# Fitting a helical minibinder to a VOC domain protein

How does a helical bundle grip a surface made mostly of loops, where proline rings and other nonpolar groups lie among charged side chains and exposed backbone? Covering the nonpolar groups is favorable, but every polar group stripped of water needs a new partner. That is the problem at this site on a bacterial VOC domain-containing protein.

Target sequence: MTSPATHFEIYGEQPAALADFYREALGWKVEQMPGINYWRIQTGAPDGPALHGGLTHKAIPGLNGWMLFVNVASLDDTVAKIVELGGGVVRPKTAVPRTAWVTICQDPAKNIFGIWQADAKAFPMPEPD

Starting binder, 93 residues: SEELREAFRELARKISDDLVVKYRKIRAAYGEEVDESDEELRRKFARRFDRYVDGGDGESLARALAFLDHLASLMGIPSEPADELWRLAQEIQ

Here is the predicted structure of the unmutated complex.
């Protein structure tokens, strides 16, 4: 089984203004999800080959650029393997509500990338004890 | 440092009521009910935050602060207290 790169995220201090930028510059469909500071990005037809993404406020400190996310069957298992192989966790597990569990990791060379586990039940809620 | 861990926990406690309120509002935006009481939700948030700071060094704490700030931002909670802690955590890296 492979872990394809099927999602990206863009970050900005003023995400609503940045959404306008990408709508105007690239013709992307950028729509805010209900009740949160997260925008969905569609770069082409939903059933086509285009890569789709998200836009939100939080930037990783000291890093600008688009974040590429790899889709995995189990975020927890993948993170454990990354750590075993000399990588690390940059940002602990959280969620894009009702969409996916997400985390941000680094490889042994300190390249940063995202991990995405699709889950319609995902929500940024503390785990039970 | 232990001083930064305590500051992180204090920040988490200070925003916990806001987290509970925003959590219920966001769940309602998705048409969902929340069975847990306010106190149970505060405990769940506190427990998750404690795991992030437990045993951590300065670099791990800086990342835990960045997570807390990201969560607050995603939920629409003011993050100004987190900004100060985030700056302090950066200084020890």
């Amino acid at each position: 089984m492979t872990s394809p790169a099927t999602h990206f995220e863009i970050y900005g201090e003023q995400p609503a203004a940045l959404a306008d930028f990408y709508r105007e510059a690239l013709g992307w469909k950028v729509e805010q999800m209900p009740g949160i500071n997260y925008w969905r990005i569609q770069t082409g037809a939903p059933d086509g080959p285009a890569l789709h993404g998200g836009l939100t406020h939080k930037a990783i400190p000291g890093l600008n650029g688009w974040m590429l996310f790899v889709n995995v069957a189990s975020l927890d298992d993948t993170v454990a393997k990354i750590v075993e192989l000399g990588g690390g966790v940059v940002r602990p597990k959280t969620a894009v509500p009702r969409t996916a569990w997400v985390t941000i990791c680094q490889d042994p060379a300190k390249n940063i990338f995202g991990i995405w586990q699709a889950d319609a039940k995902a929500f940024p809620m503390p785990e039970p004890d | 440092s232990e001083e930064l861990r305590e500051a992180f926990r204090e920040l988490a406690r200070k925003i916990s009521d806001d987290l509970v309120v925003k959590y219920r509002k966001i769940r309602a935006a998705y048409g969902e009910e929340v069975d847990e009481s306010d106190e149970e939700l505060r405990r769940k948030f506190a427990r998750r935050f404690d795991r992030y700071v437990d045993g951590g060094d300065g670099e791990s704490l800086a990342r835990a602060l960045a997570f807390l700030d990201h969560l607050a931002s995603l939920m629409g909670i003011p993050s100004e207290p987190a900004d100060e802690l985030w700056r302090l955590a950066q200084e020890i890296q």

Every structure here is computer-generated, and every effect on binding is predicted from those models rather than measured. Each design edits the incumbent, the best binder so far, and is compared with it. Edited residues always belong to the binder.

## Phe45Trp + Arg47Leu + Leu71Gly + Gln90Lys

With Phe45Trp + Arg47Leu + Leu71Gly + Gln90Lys, would the binder hold the target more firmly?

Prediction: No, less firmly. In the incumbent, Phe45 on helix 2 rests against target Met125 and Pro126, and Leu71 on helix 3 meets target Pro124. Arg47 grazes target Asp129, while Gln90 has no lasting contact. The variant cannot be placed reliably, so its contacts are unknown. Glycine removes packing and may loosen the helix, and tryptophan may crowd its neighbors, but no single edit can be blamed. The starting design stays.

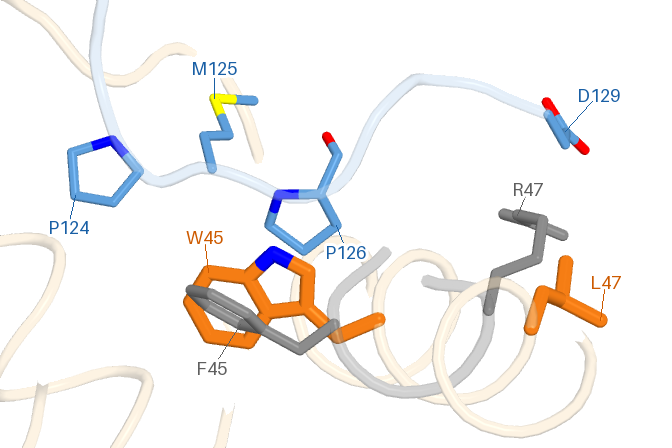
Phe45Trp and Arg47Leu are overlaid on the earlier pose, with old side chains in gray, new ones in orange, and target Pro124, Met125, Pro126 and Asp129 in blue. Throughout, dashed lines are the polar contacts of just the one model drawn; the discussion ignores those that don't recur across predictions.

## Ile26Val + Arg63Val + Phe67Tyr + Ser73Glu

Does Ile26Val + Arg63Val + Phe67Tyr + Ser73Glu raise binding?

Prediction: It doesn't; it lowers it. Ile26 on helix 1 normally covers target Ile36 and Phe123. Along helix 3, Arg63 meets target Val90, Phe67 meets target Pro92 and Thr94, and Ser73 hydrogen-bonds to target Asn37 and His57. No trustworthy arrangement emerges after the edits. The shorter valines may lose packing, or glutamate may be too long for its spot. The set is dropped.

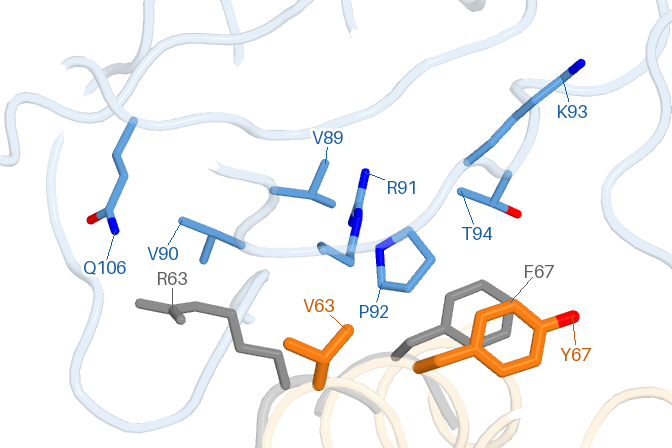
Phe67Tyr and Arg63Val appear beside target Val89 through Thr94.

## Asp69Val

Up, down, or flat: how does Asp69Val affect binding?

Prediction: Up. This helix 3 position trades a salt bridge with target Lys58 for packing against target Pro61, and binder His70 gains a hydrogen bond to the Lys58 backbone. A salt bridge near water often contributes little, so covering a proline ring is plausibly the better bargain. Val69 is carried forward.

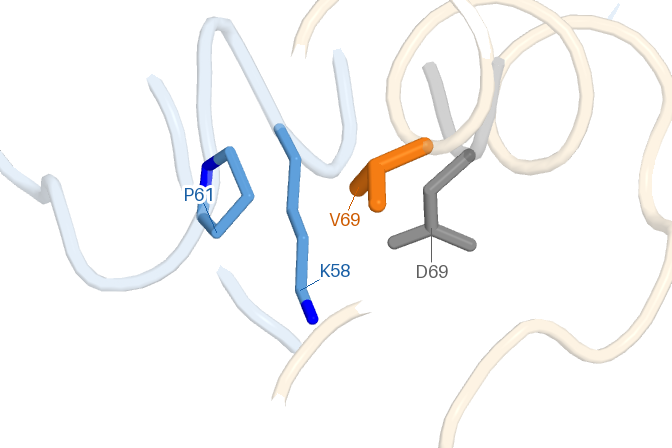
Asp69Val is shown with target Lys58 and Pro61.

## Arg63Gln

What happens to binding with Arg63Gln?

Prediction: It likely stays put. In this incumbent, Arg63 lies against target Val89 and Pro92. Glutamine keeps both contacts and hydrogen-bonds to the Val89 backbone, while binder Tyr30 loses touch with target Pro34. The new bond may only replace one to water. Arginine stays.

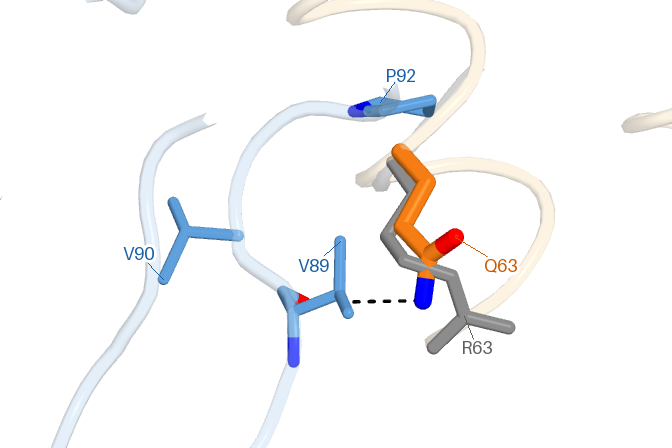
Arg63Gln is shown with target Val89, Val90 and Pro92.

## Ser73Pro

Can you tell whether binding gets worse or better with Ser73Pro?

Prediction: Far worse, most likely. Ser73 touches target His57 and makes hydrogen bonds with it, with the target Lys58 backbone and, through its own backbone, with target Asn37. The proline variant has no dependable bound model. Proline lacks both the hydroxyl and the backbone NH, so it probably breaks this network and distorts helix 3. The edit is discarded.

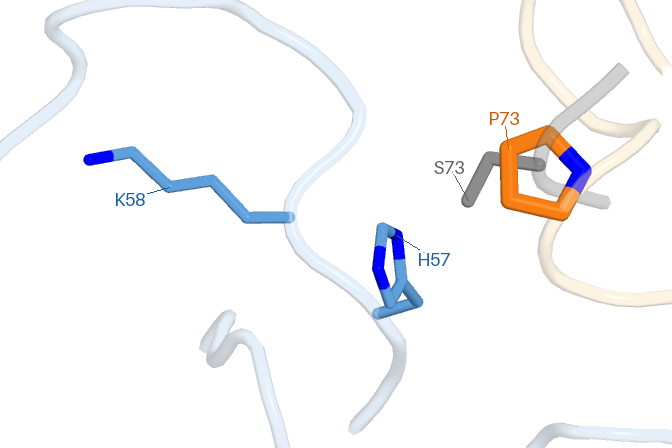
Ser73Pro appears beside target His57 and Lys58.

## Tyr30Phe + Phe45Arg + Phe49Lys + Phe67Asp

Would Tyr30Phe + Phe45Arg + Phe49Lys + Phe67Asp give a firmer hold?

Prediction: No, a much weaker one. Binder Phe45 and Phe67 both press on target Met125, with Phe49 at its fringe, and Tyr30 lies against target Pro34, Pro97 and Arg98. How the variant would sit is uncertain. Replacing three aromatic rings with charges probably spoils a nonpolar patch and perhaps the binder's core, although the edits cannot be separated. None is kept.

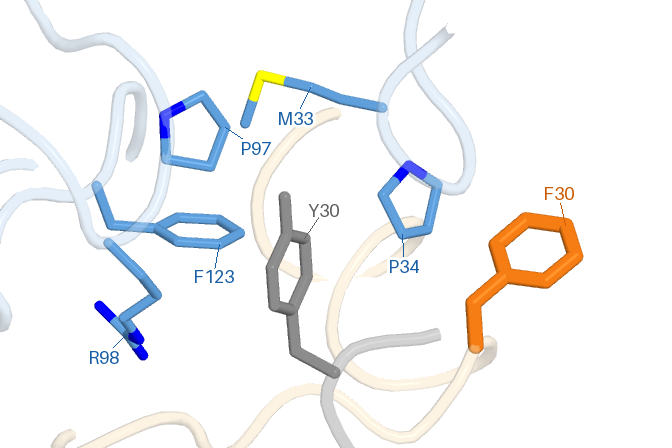
Tyr30Phe is overlaid on the earlier pose near target Pro34, Pro97, Arg98 and Phe123.

## Trp86Tyr

Would you say that Trp86Tyr raises binding?

Prediction: It does. Both rings lie against target Pro61 from helix 4, and aromatic faces generally suit proline. The smaller ring may fit more comfortably, but the unchanged contact does not explain the gain. Tyr86 joins Val69 in the incumbent.

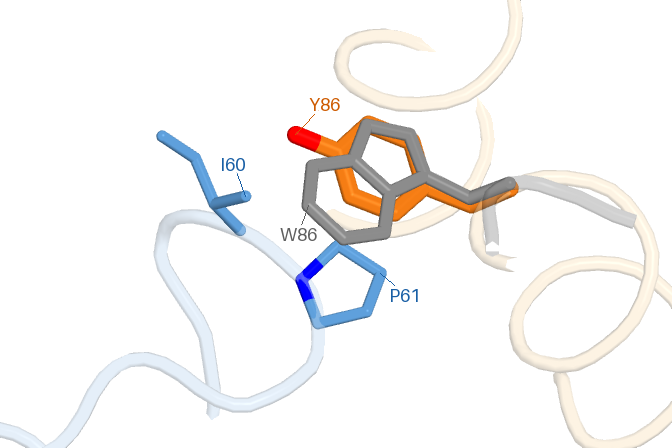
Trp86Tyr is shown with target Ile60 and Pro61.

## Arg27Lys

Is binding up, down, or flat with Arg27Lys?

Prediction: Flat. Either side chain on helix 1 touches target Phe123 and holds a positive charge near target Arg98. Lysine adds a salt bridge to target Glu127, and binder Leu19 and His70 gain packing on target Met125 and Thr94, respectively. However, binder Glu32 now sits near the like-charged Glu127, which may offset the gains. Arg27 remains.

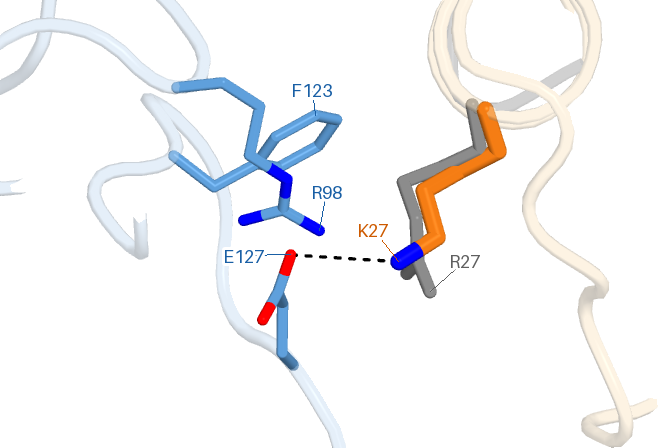
Arg27Lys appears among target Arg98, Phe123 and Glu127.

## Phe67Tyr

What becomes of binding with Phe67Tyr alone?

Prediction: It likely holds steady. Both rings cover target Pro92 and Thr94, and the added hydroxyl finds no hydrogen-bond partner on the target. This suggests that the earlier set containing Phe67Tyr suffers from its other edits or their combination, though the incumbent has since changed. Phe67 stays.

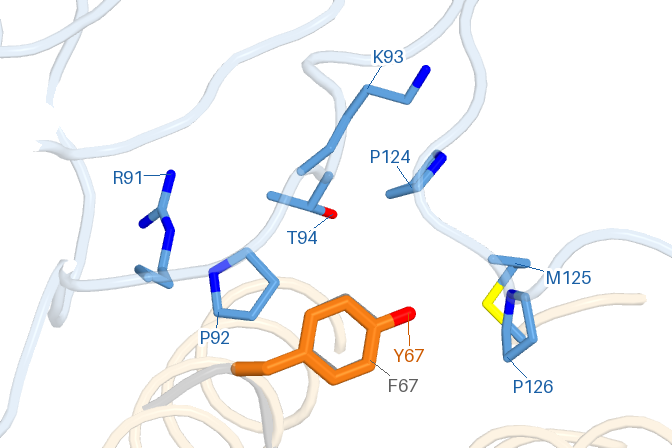
Phe67Tyr is shown with target Arg91 through Thr94 and Pro124 through Pro126.

## Met75Tyr

Does binding get worse or better with Met75Tyr?

Prediction: Most likely neither. Met75 on helix 3 touches target Pro124 and Met125, whereas tyrosine keeps only Pro124. Binder Tyr23 and Lys44 pick up target Pro126, and binder Arg48 moves from that proline to Met125. Packing seems to be redistributed without net benefit, and the incumbent stands.

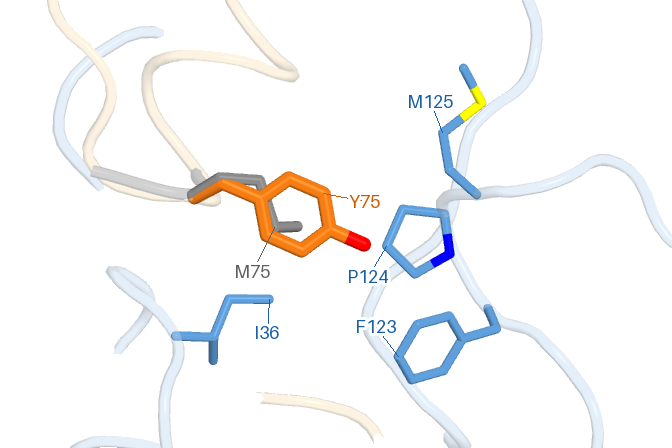
Met75Tyr appears with target Ile36, Phe123, Pro124 and Met125.

## Leu19Met

Would the binder hold on more firmly with Leu19Met?

Prediction: No, about as firmly as before. Leu19 on helix 1 only brushes target Met125, and methionine makes no consistent contact. Binder Met75 also loses its contact with target Pro124. Position 19 appears peripheral enough to tolerate the swap, and leucine stays.

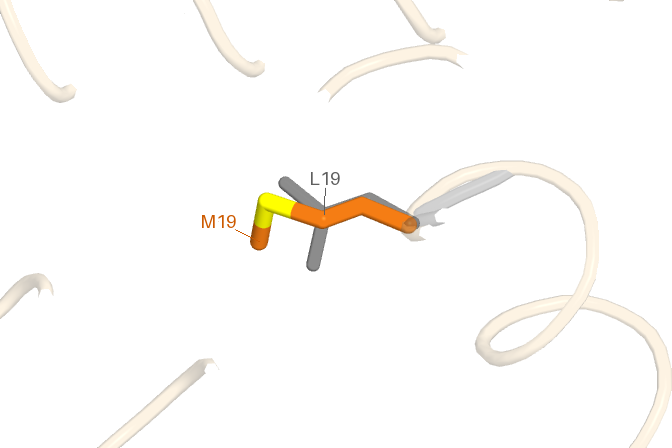
Leu19Met is shown with no target residue near enough to draw.

## Ile26Leu

Does Ile26Leu strengthen binding?

Prediction: It doesn't; binding is flat. Leucine keeps isoleucine's contacts with target Gly35, Ile36 and Phe123 and also reaches target Pro97 and Pro124. These side chains are the same size, so touching more residues need not mean burying more surface. Ile26 is retained.

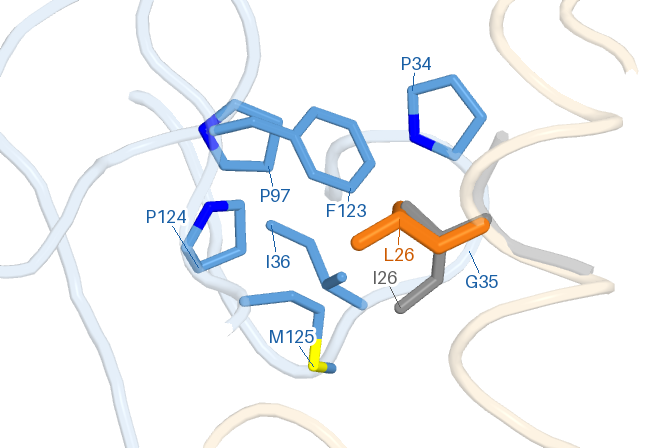
Ile26Leu appears among target Gly35, Ile36, Pro97, Phe123 and Pro124.

## Glu36Phe

Up, down, or flat: where does Glu36Phe take binding?

Prediction: Flat. Glu36 sits in a binder loop and skims target Pro128. Phenylalanine settles on no target residue, so its ring presumably has nothing to bury against at the interface. The edit is left behind.

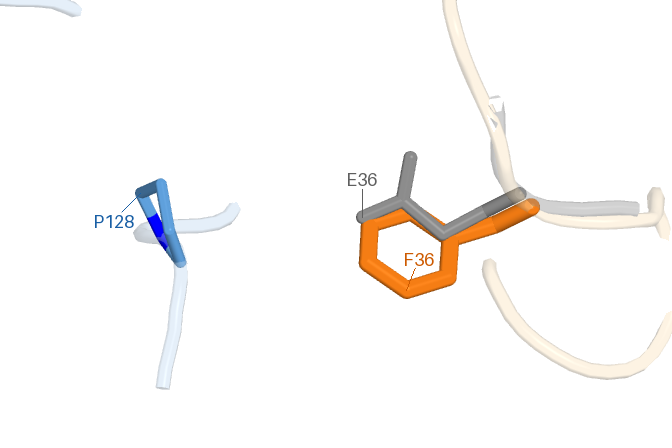
Glu36Phe is shown with target Pro128.

## Arg48Pro + Arg63Glu + Ser73Ala + Asp83Glu

What happens to binding with Arg48Pro + Arg63Glu + Ser73Ala + Asp83Glu?

Prediction: It likely stays put. Pro48 on helix 2 keeps contact with target Pro126 but loses arginine's hydrogen bond to the target Lys93 backbone. Glu63 largely lets go of target Val89 and Pro92. Ala73 retains the backbone bond to target Asn37 and packing on target His57, without serine's other hydrogen bonds. On helix 4, Glu83 meets target Ala59 instead of Lys58 and Pro61.

Elsewhere, binder Val69 gains target Ala59 and Ile60, and the binder His70 backbone bonds to target His57, while binder Ala29, Tyr52 and Ala66 lose contacts. Gains and losses may cancel, and the incumbent is unchanged.

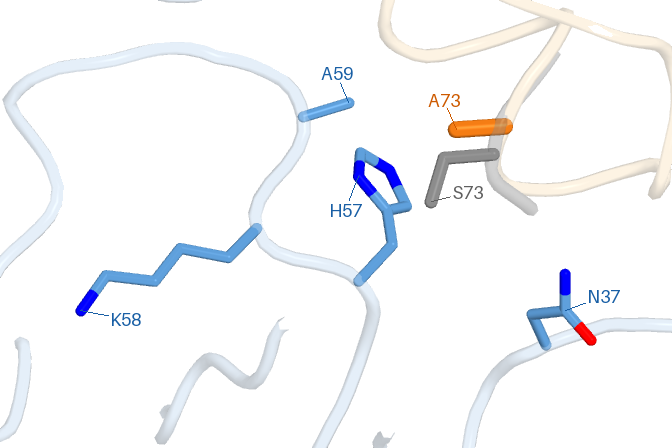
Ser73Ala appears with target Asn37, His57, Lys58 and Ala59.

## Lys44Arg

Can you say whether Lys44Arg makes binding worse or better?

Prediction: Most likely neither. This helix 2 side chain keeps its charge and shifts from target Pro128 to Pro126. One proline contact seems about as useful as the other, and Lys44 stays.

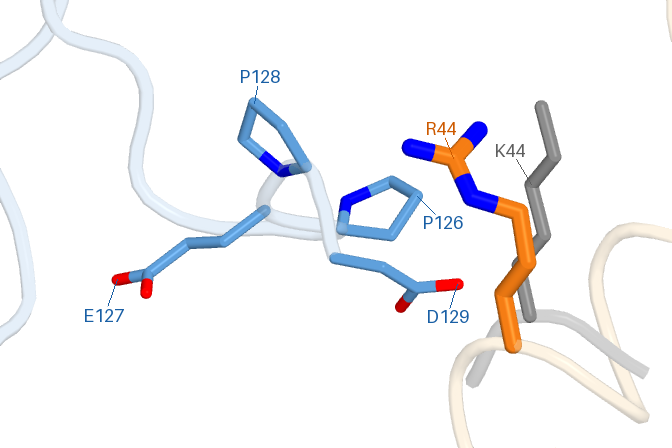
Lys44Arg is shown beside target Pro126 through Asp129.

## Arg63Gln + Ser73Asp + Met75Tyr + Ala89Val

With Arg63Gln + Ser73Asp + Met75Tyr + Ala89Val, would the binder grip more firmly?

Prediction: Yes, more firmly. Asp73 preserves serine's bonds to target Asn37 and His57 and replaces the hydrogen bond to the target Lys58 backbone with a salt bridge to that lysine. Gln63 hydrogen-bonds to the backbone of target Val89, and Tyr75 to that of target Pro124 and Met125, where their predecessors only pack. Binder position 89 on helix 4 has no stable contact before or after. Binder Tyr23, Tyr30 and Lys44 gain packing, while Arg48 and Tyr52 lose contacts.

Arg63Gln and Met75Tyr are each neutral alone, which makes Asp73 a tempting explanation. Yet it is never tested by itself, and the edits may cooperate. All four are carried forward.

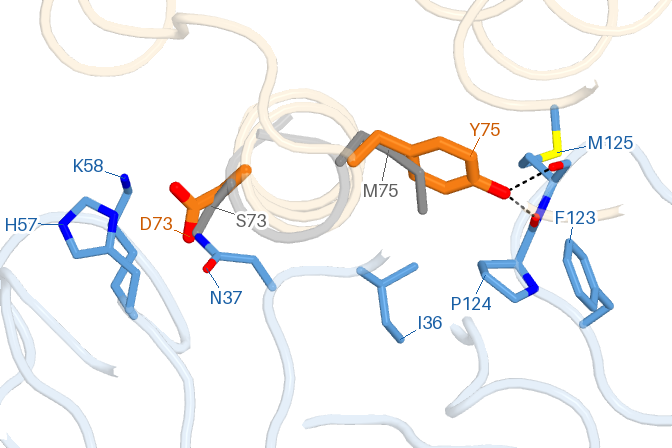
Ser73Asp and Met75Tyr appear with target Asn37, His57, Lys58, Pro124 and Met125.

## The resulting binder

The best design carries Arg63Gln + Asp69Val + Ser73Asp + Met75Tyr + Trp86Tyr + Ala89Val. It is predicted to bind far better than the start, and its interface is modelled with confidence.

Final sequence: SEELREAFRELARKISDDLVVKYRKIRAAYGEEVDESDEELRRKFARRFDRYVDGGDGESLAQALAFLVHLADLYGIPSEPADELYRLVQEIQ

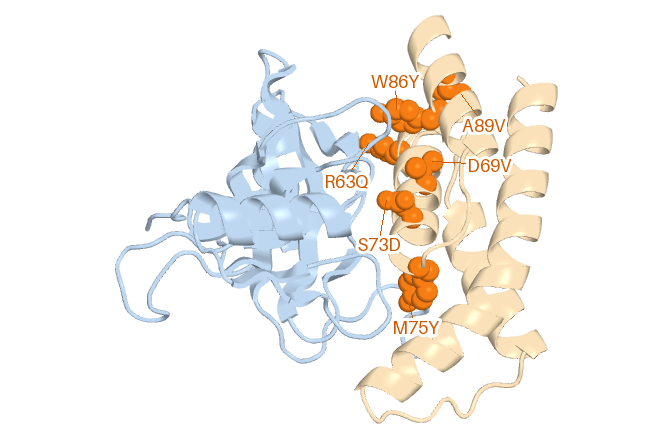
The whole final complex shows the target in pale blue, the binder in pale orange, and side chains changed from the start as orange spheres.

## What does this target want?

The predictions favor a nonpolar center. Binder Tyr23, Ile26, Phe45, Phe67, Leu71 and Leu74 supply aromatic and aliphatic surface around target Phe123 through Pro126, with Phe67 also covering target Pro92 and Thr94. Beside target Pro61, they favor valine at binder position 69 and tyrosine at 86, the two gains traced to single edits.

Around that center, the favored design places polar groups against specific partners: binder His70 with target Arg91, Glu32 with target Arg98, and Asp73 with target His57 and Lys58. Binder Gln63 and Tyr75 reach exposed target backbone, though their predicted benefit, like that of Asp73, is seen only as part of a group.

The predictions argue against proline at 73 and, less specifically, against combinations that put charges in place of the central phenylalanines or strip side chains from packing positions. Swaps at binder positions 19, 36 and 44 bring no predicted gain, and extra contacts alone do not ensure one.